# An antibody Fv against a STAS domain-containing protein

## The starting interface

The starting design is an antibody Fv that rests its VH loops on a largely helical face of a STAS domain-containing protein from Streptosporangiales. All structures and binding outcomes here are computed predictions, not assay measurements.

Target: MLVAERKDVPDFQRTWAVIALGGSLDEATVDQVEREIQQLGGAGARLIVDVSELHFLDDFGVDMLVLLAHHMHRQGGLMALTDRRGHMRQILGEAGLEGLLPLFGTVAEAMRGLEG

Starting design: VH: EVQLVESGGGLVQPGGSLRLSCAASGFTIRYAEMNWVRQAPGKGLEWVGEIEHVFDGFTTHYAESVKGRFTISRDDSKNSLYLQMNSLKTEDTAVYYCARFTEPPYYKKYGGYGFDPWGQGTTVTVSS VL: DIVMTQTPLSLSVTPGQPASISCKSSQSLLDSDGRNLLNWVLQKPGQSPQRLIYEASNRDSGVPDRFSGSGSGTDFTLKISRVEAEDVGVYYCMQTYTLTTFGQGTKLEIK

Co-folded model of the target and the binder:
Amino acid sequence: MLVAERKDVPDFQRTWAVIALGGSLDEATVDQVEREIQQLGGAGARLIVDVSELHFLDDFGVDMLVLLAHHMHRQGGLMALTDRRGHMRQILGEAGLEGLLPLFGTVAEAMRGLEG
Amino acid sequence: EVQLVESGGGLVQPGGSLRLSCAASGFTIRYAEMNWVRQAPGKGLEWVGEIEHVFDGFTTHYAESVKGRFTISRDDSKNSLYLQMNSLKTEDTAVYYCARFTEPPYYKKYGGYGFDPWGQGTTVTVSS
Amino acid sequence: DIVMTQTPLSLSVTPGQPASISCKSSQSLLDSDGRNLLNWVLQKPGQSPQRLIYEASNRDSGVPDRFSGSGSGTDFTLKISRVEAEDVGVYYCMQTYTLTTFGQGTKLEIK
Repeated sequence: MLVAERKDVPDFQRTWAVIALGGSLDEATVDQVEREIQQLGGAGARLIVDVSELHFLDDFGVDMLVLLAHHMHRQGGLMALTDRRGHMRQILGEAGLEGLLPLFGTVAEAMRGLEG
Repeated sequence: EVQLVESGGGLVQPGGSLRLSCAASGFTIRYAEMNWVRQAPGKGLEWVGEIEHVFDGFTTHYAESVKGRFTISRDDSKNSLYLQMNSLKTEDTAVYYCARFTEPPYYKKYGGYGFDPWGQGTTVTVSS
Repeated sequence: DIVMTQTPLSLSVTPGQPASISCKSSQSLLDSDGRNLLNWVLQKPGQSPQRLIYEASNRDSGVPDRFSGSGSGTDFTLKISRVEAEDVGVYYCMQTYTLTTFGQGTKLEIK
């Protein structure tokens, strides 16, 4: 079961999308995140995926996050992960996402870091 | 571990139809752009078409030589890619390969842009 | 469509000698990230194609270091420093900048 919640965060001269994930990101639930992603704007979009409340991530979910990171870069955008609790760090590290994408503790930190 | 296996080739008469399948393992086809490439006997490689991944809306593109006759589709629940070939002509005789389009190496298991892996191919013969 | 032109189309080489294959594209393959979207693909006799070089100059996993790719924009070269018997096959350059197109192929044979 997945709870995916999109937040549009006004910031200066750019549009930010924050997708907060809770529960399980797996084959049965990835479509909810995909729908939110398909609604993102074009070139230059900024995406934060907050995994602080995510408790499970299977290979389907990992593959989706990998493709999403590539898609954002191809569109001239940026992507970061946030994990307030630090509990997903090992899984993200094994998937290579931590080495590819900036990982921050909070959404506010991610927004500042990506603007930097 | 990452593998593509084509099937469904055979002998068909001009004007006939045939559906090819490509079963993927070791990766999730929904999040990959997939391609069909063919090779006529004694000839070089010819791109047939592609189907893009979910974030690009599964959009398809085709070589001019097959537009309107061939349709690429996918069944994500079976992790499989399909090529429906209609109104077949003798010049469609070839070995048909499926191939995954890879993206820049954000992760070590994914190479840079290009086709990797390729399947082993399935043979289509269109003849009277 | 981007046209890919390979030269030579056939190459016969004494074992241990170098080989060089040229590939030219009808337009630049350099993307906005500075990547050359050019692959070299090898099809050995009786086998399916396999990737050899990606992004013009990067060897794929397991490819011997006697293979090297170079070039940028529209002009690309594949070199084999010392040809061995297992290198026989047909070499294709392949662009992925927009859609996909292949060169005509270069058949490598041993003298």

Numbering is sequential along each chain and follows no antibody scheme. In CDR-H1, VH Thr28 lies against target Phe60 and hydrogen-bonds to Asp63, while VH Arg30 and Tyr31 meet target Glu34. CDR-H2 sets VH Phe55 into a mostly hydrophobic patch, and CDR-H3 reaches target Asp63, Val66, His70 and Leu100. Each variant is built on the running best, initially this design, and compared with it.

## Aromatic and charged contacts of the VH loops

VH F55Y adds a hydroxyl to the ring that touches target Glu34, Ile37, Met64, Leu67, Leu68 and His71. The variant is predicted to underperform the running best. Its placement is uncertain, but a plausible reason is that the largely nonpolar patch offers the hydroxyl little room or hydrogen bonding.

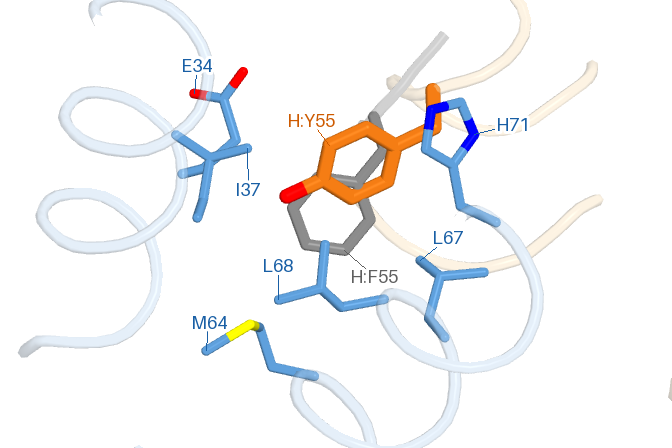
VH F55Y is shown with target Ile37, Met64, Leu67 and Leu68, with the old side chain gray, the new one orange and target residues blue. Each close-up shows one of several predicted models, with close polar atoms joined by dashes; some don't hold up in repeat predictions, and the text doesn't count them.

VH Y31F removes the hydroxyl from a tyrosine that hydrogen-bonds to target Glu34 and also touches Asp63, Met64 and Leu67. We would expect this variant to bind more weakly than the running best. No dependable pose emerges, though a wholly nonpolar side chain may be a poor match for a site bordered by acids.

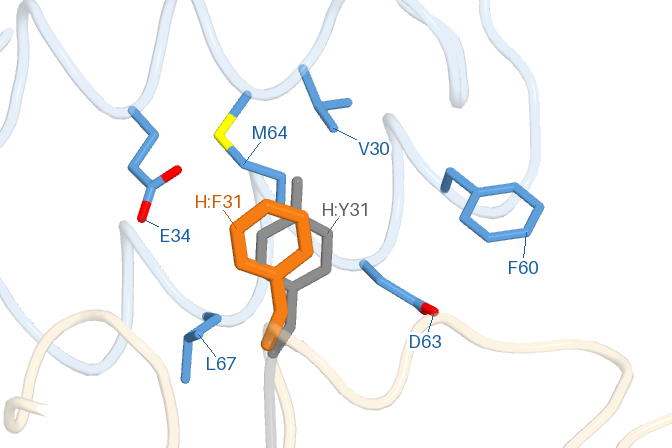
VH Y31F is shown with target Glu34, Asp63, Met64 and Leu67.

VH K109E reverses the charge of a lysine that forms a salt bridge with target Asp63. The computed call is no appreciable difference, and the substitution is not kept. The glutamate's contacts are unresolved, but tolerance of the reversal suggests that this salt bridge contributes little.

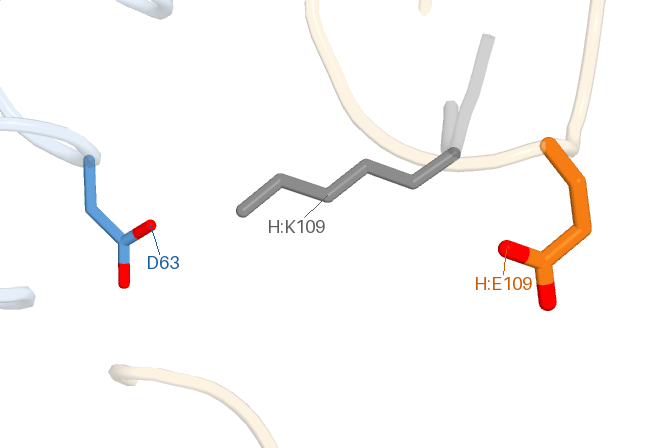
VH K109E appears beside target Asp63.

VH H53N puts a small amide in place of an imidazole that leans on target Leu67. The substitution is predicted to weaken binding. The complex cannot be modelled reliably; asparagine retains polarity, so the missing feature may be the ring's flat packing surface.

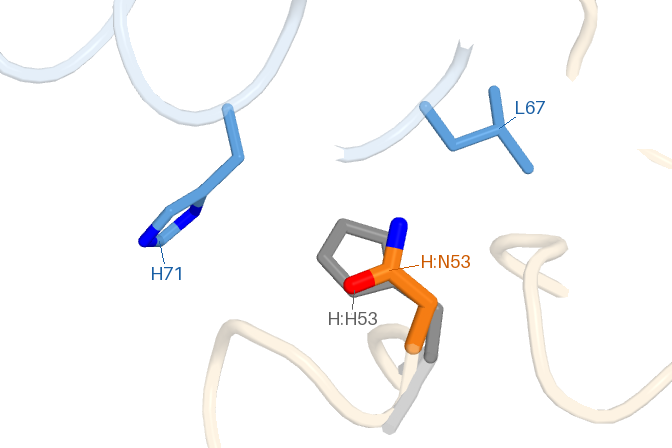
VH H53N appears with target Leu67 and His71.

VH Y106R exchanges a tyrosine lying against target Leu100 for a flexible, positively charged side chain. Predicted engagement of the target wanes. The arginine's position is uncertain, but a charged group is probably a poorer neighbor for leucine than an aromatic ring is.

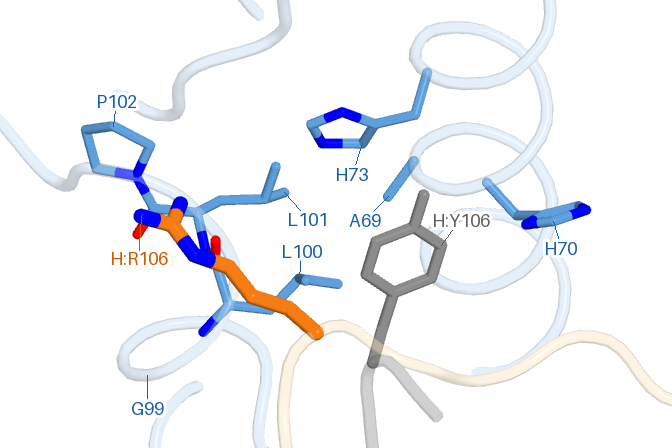
VH Y106R is laid onto the earlier design's pose, near target His70, His73 and Leu100.

VH H53T replaces the histidine beside target Leu67 with a short, branched residue bearing a hydroxyl. By prediction, the binder may well hold the target less avidly. Its contacts cannot be assigned, though threonine may be too short to reach the surface that the ring covers.

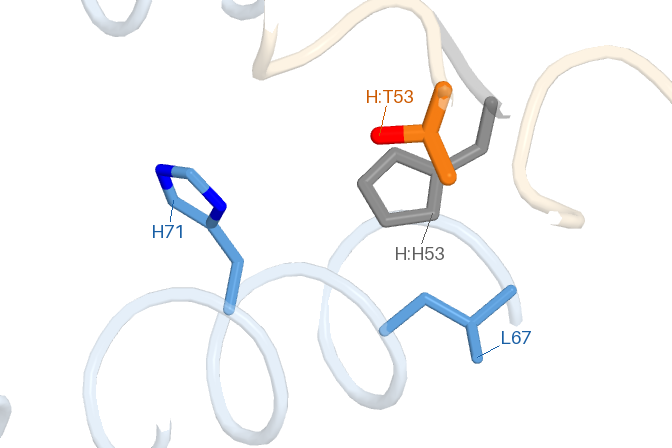
VH H53T is drawn with target Leu67 and His71.

VH E103Q neutralizes a glutamate that touches and hydrogen-bonds to target His70. The modelled binder performs like the running best, so the glutamate stays. Glutamine preserves both the packing and the hydrogen bond, which suggests that this contact does not need a negative charge.

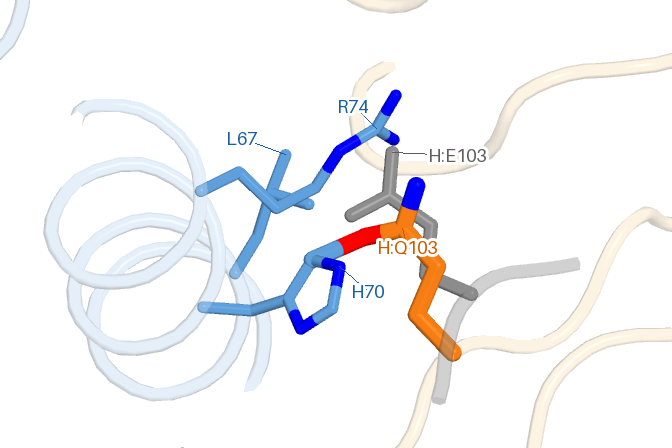
VH E103Q is shown with target Leu67, His70 and Arg74.

## CDR-H1 and CDR-H2 around target Glu34 and Leu67

VH F55L places a smaller aliphatic group where phenylalanine spans the patch around target Ile37, Met64, Leu67 and Leu68. Binding is expected to be weaker than the running best's. The variant has no well-defined pose, but hydrophobicity alone appears insufficient, perhaps because leucine cannot fill the same space.

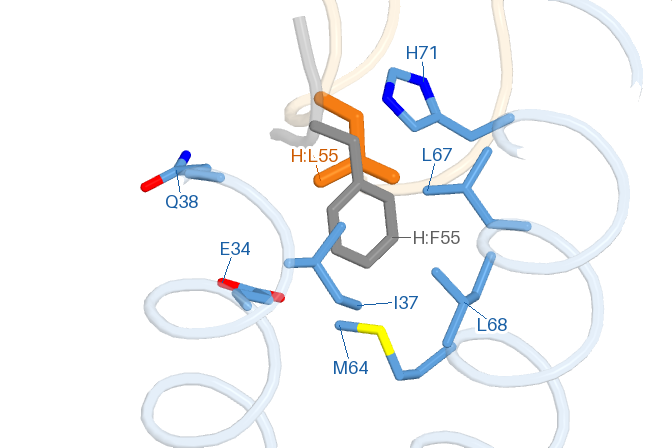
VH F55L appears among target Ile37, Met64, Leu67, Leu68 and His71.

VH H53V swaps the imidazole resting on target Leu67 for a small hydrophobic side chain. The prediction comes out worse, and the new contacts remain unclear. Since polar and nonpolar replacements both fall short, histidine's size or shape is the likeliest common factor.

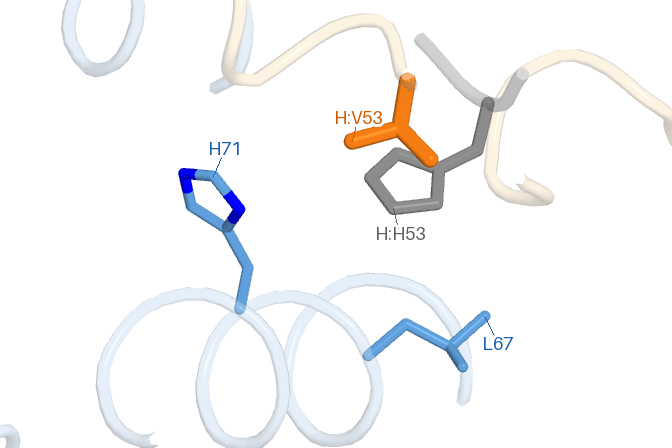
VH H53V is shown beside target Leu67 and His71.

VH Y31I removes both ring and hydroxyl from the residue that hydrogen-bonds to target Glu34 and lies along Asp63, Met64 and Leu67. The substitution weakens predicted binding. Isoleucine cannot be placed with assurance, but like phenylalanine it offers the neighboring acids no polar group, which may account for both results.

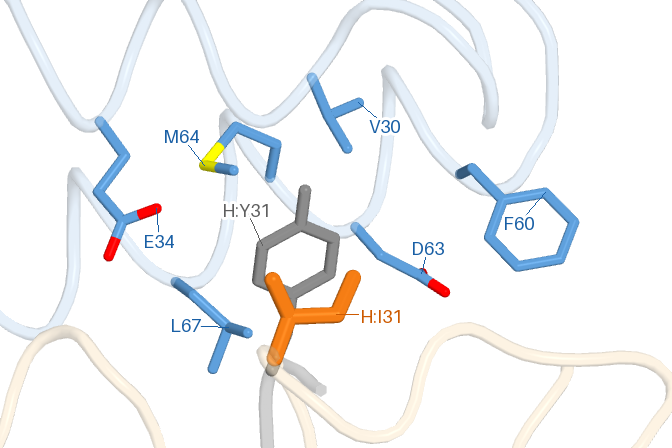
VH Y31I is drawn with target Glu34, Asp63, Met64 and Leu67.

VH R30T shortens and neutralizes an arginine that rests against target Glu34 and forms a salt bridge with it. Computed engagement of the target declines, and the starting design remains the running best. Although the new geometry is unsettled, threonine cannot form that ion pair, and its loss is the probable cost.

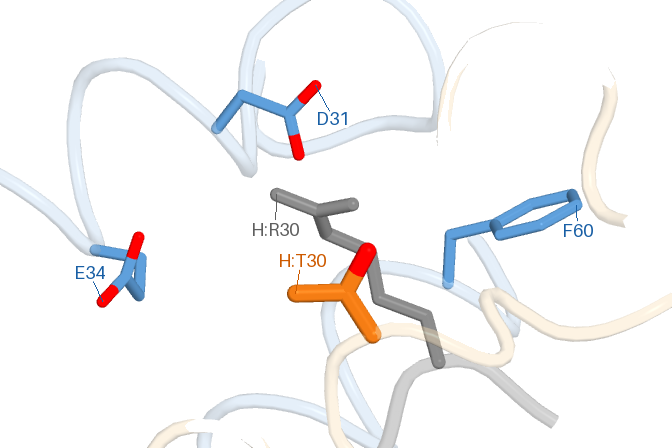
VH R30T appears with target Asp31, Glu34 and Phe60.

## VH and VL loops on and around the helical face

VH P104V replaces a CDR-H3 proline that sits against target His70. The prediction is that the binder may well hold the target more avidly, and this variant becomes the running best. Valine touches the same histidine, so the contacts do not explain the gain. Releasing proline's backbone constraint may let the loop settle more comfortably.

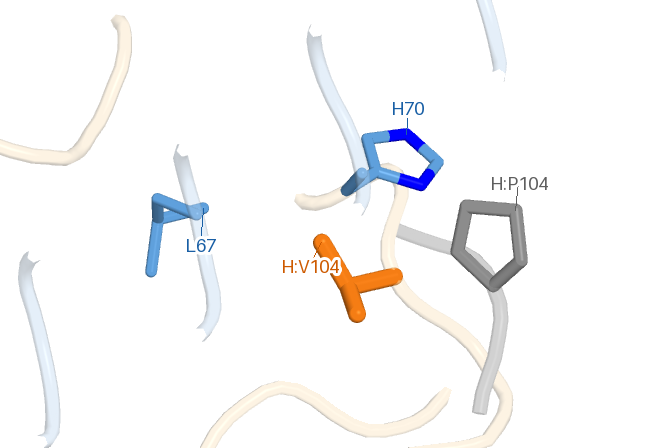
VH P104V is shown with target Leu67 and His70.

VH Y31E, made with VH P104V in place, substitutes an acid for the tyrosine that hydrogen-bonds to target Glu34 and touches Asp63, Met64 and Leu67. The binder is predicted to perform like the running best, and the tyrosine is retained. The glutamate still touches target Glu34 and Leu67, but brings its negative charge close to that of Glu34. Relative to the running best, VH Arg30 gains contact with target Asp31 and VH Tyr113 gains a hydrogen bond to target His70, while VH Thr28 leaves target Phe60. These gains may offset the repulsion. The position may also accept polar side chains more readily than nonpolar ones, although the earlier substitutions here have a different background.

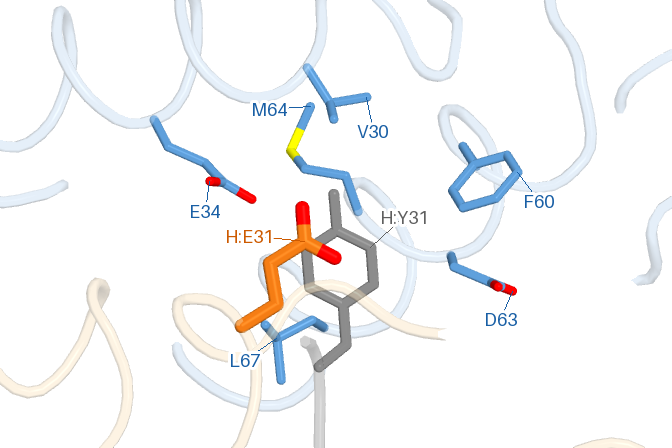
VH Y31E appears with target Glu34, Asp63, Met64 and Leu67.

VH F55S puts a small polar residue in place of the ring seated among target Ile37, Met64, Leu67 and Leu68. We would expect binding to be far weaker than the running best's. No reliable arrangement is found, but serine presumably leaves the hydrophobic patch uncovered. Together with tyrosine and leucine, it points to a preference for a large, flat, nonpolar group.

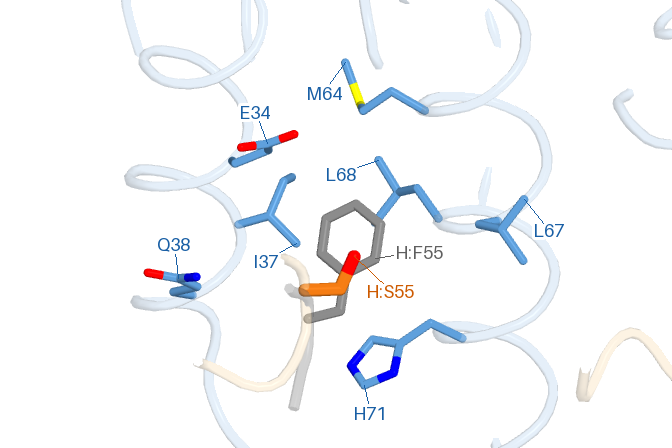
VH F55S is laid onto the earlier design's pose, among target Ile37, Met64, Leu67 and Leu68.

VL D60A removes a carboxylate from a CDR-L2 position that has no consistent contact with the target. The computed call is far better, and the substitution is carried forward. Alanine makes no lasting contact either, but the interface shifts elsewhere. VH His53 now meets target His71, VH Pro105 meets target His70, and VH Tyr107 meets target Asp63. Packing is lost between VH Thr28 and target Phe60, VH Glu103 and target His70, and VH Tyr106 and target Leu100. The effect appears indirect, perhaps through altered charge or loop positioning, and the contacts do not establish its cause.

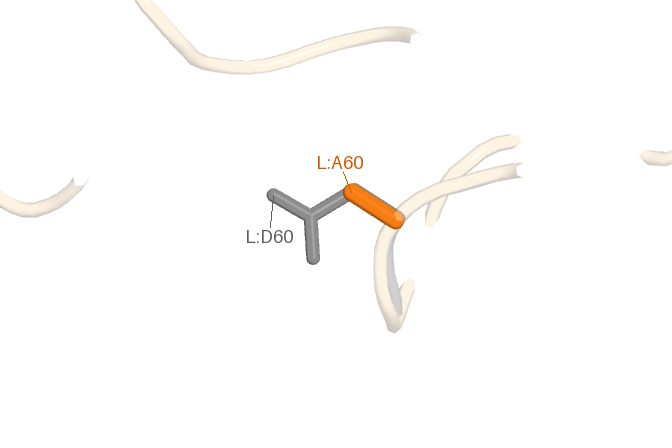
VL D60A is shown with the old binder laid onto the new pose and no target residue near enough to draw.

## The resulting interface

The best design overall carries VH P104V and VL D60A. It is predicted to bind far better than the starting design, and its interface is modelled with confidence.

Final design: VH: EVQLVESGGGLVQPGGSLRLSCAASGFTIRYAEMNWVRQAPGKGLEWVGEIEHVFDGFTTHYAESVKGRFTISRDDSKNSLYLQMNSLKTEDTAVYYCARFTEVPYYKKYGGYGFDPWGQGTTVTVSS VL: DIVMTQTPLSLSVTPGQPASISCKSSQSLLDSDGRNLLNWVLQKPGQSPQRLIYEASNRASGVPDRFSGSGSGTDFTLKISRVEAEDVGVYYCMQTYTLTTFGQGTKLEIK

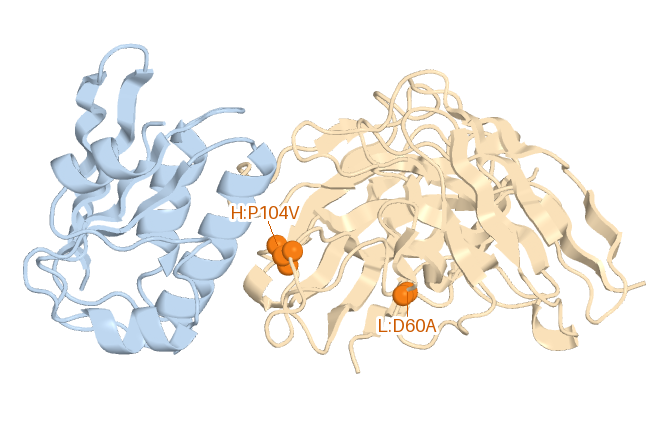
The whole final complex is shown with the target pale blue, the binder pale orange, and the side chains from VH P104V and VL D60A as orange spheres.

The predictions favor a binder that covers the hydrophobic patch at target Ile37, Met64, Leu67 and Leu68 and pairs with the charges around it. Phenylalanine at VH 55 is the clearest anchor, supported by histidine at VH 53, which finishes against target His71. Near target Glu34, the favored residues are a long cation at VH 30 and a side chain with a polar end at VH 31, where tyrosine supplies both packing and a hydrogen bond.

In CDR-H3, valine is favored over proline at VH 104, beside target His70. The final model also surrounds target Asp63 with VH Tyr107, Lys108 and Tyr110, and gives target Arg74 salt bridges to VH Glu103 and VL Glu55, despite the nearby like charge of VL Arg35. No variant tests these pairings directly. Alanine is strongly favored over aspartate at VL 60, showing that a position without direct contact can matter.

The predictions argue against shrinking or hydroxylating VH Phe55, putting small residues at VH 53, making VH 31 wholly nonpolar, trading VH Arg30 for threonine and, at least in the starting design, placing arginine at VH 106.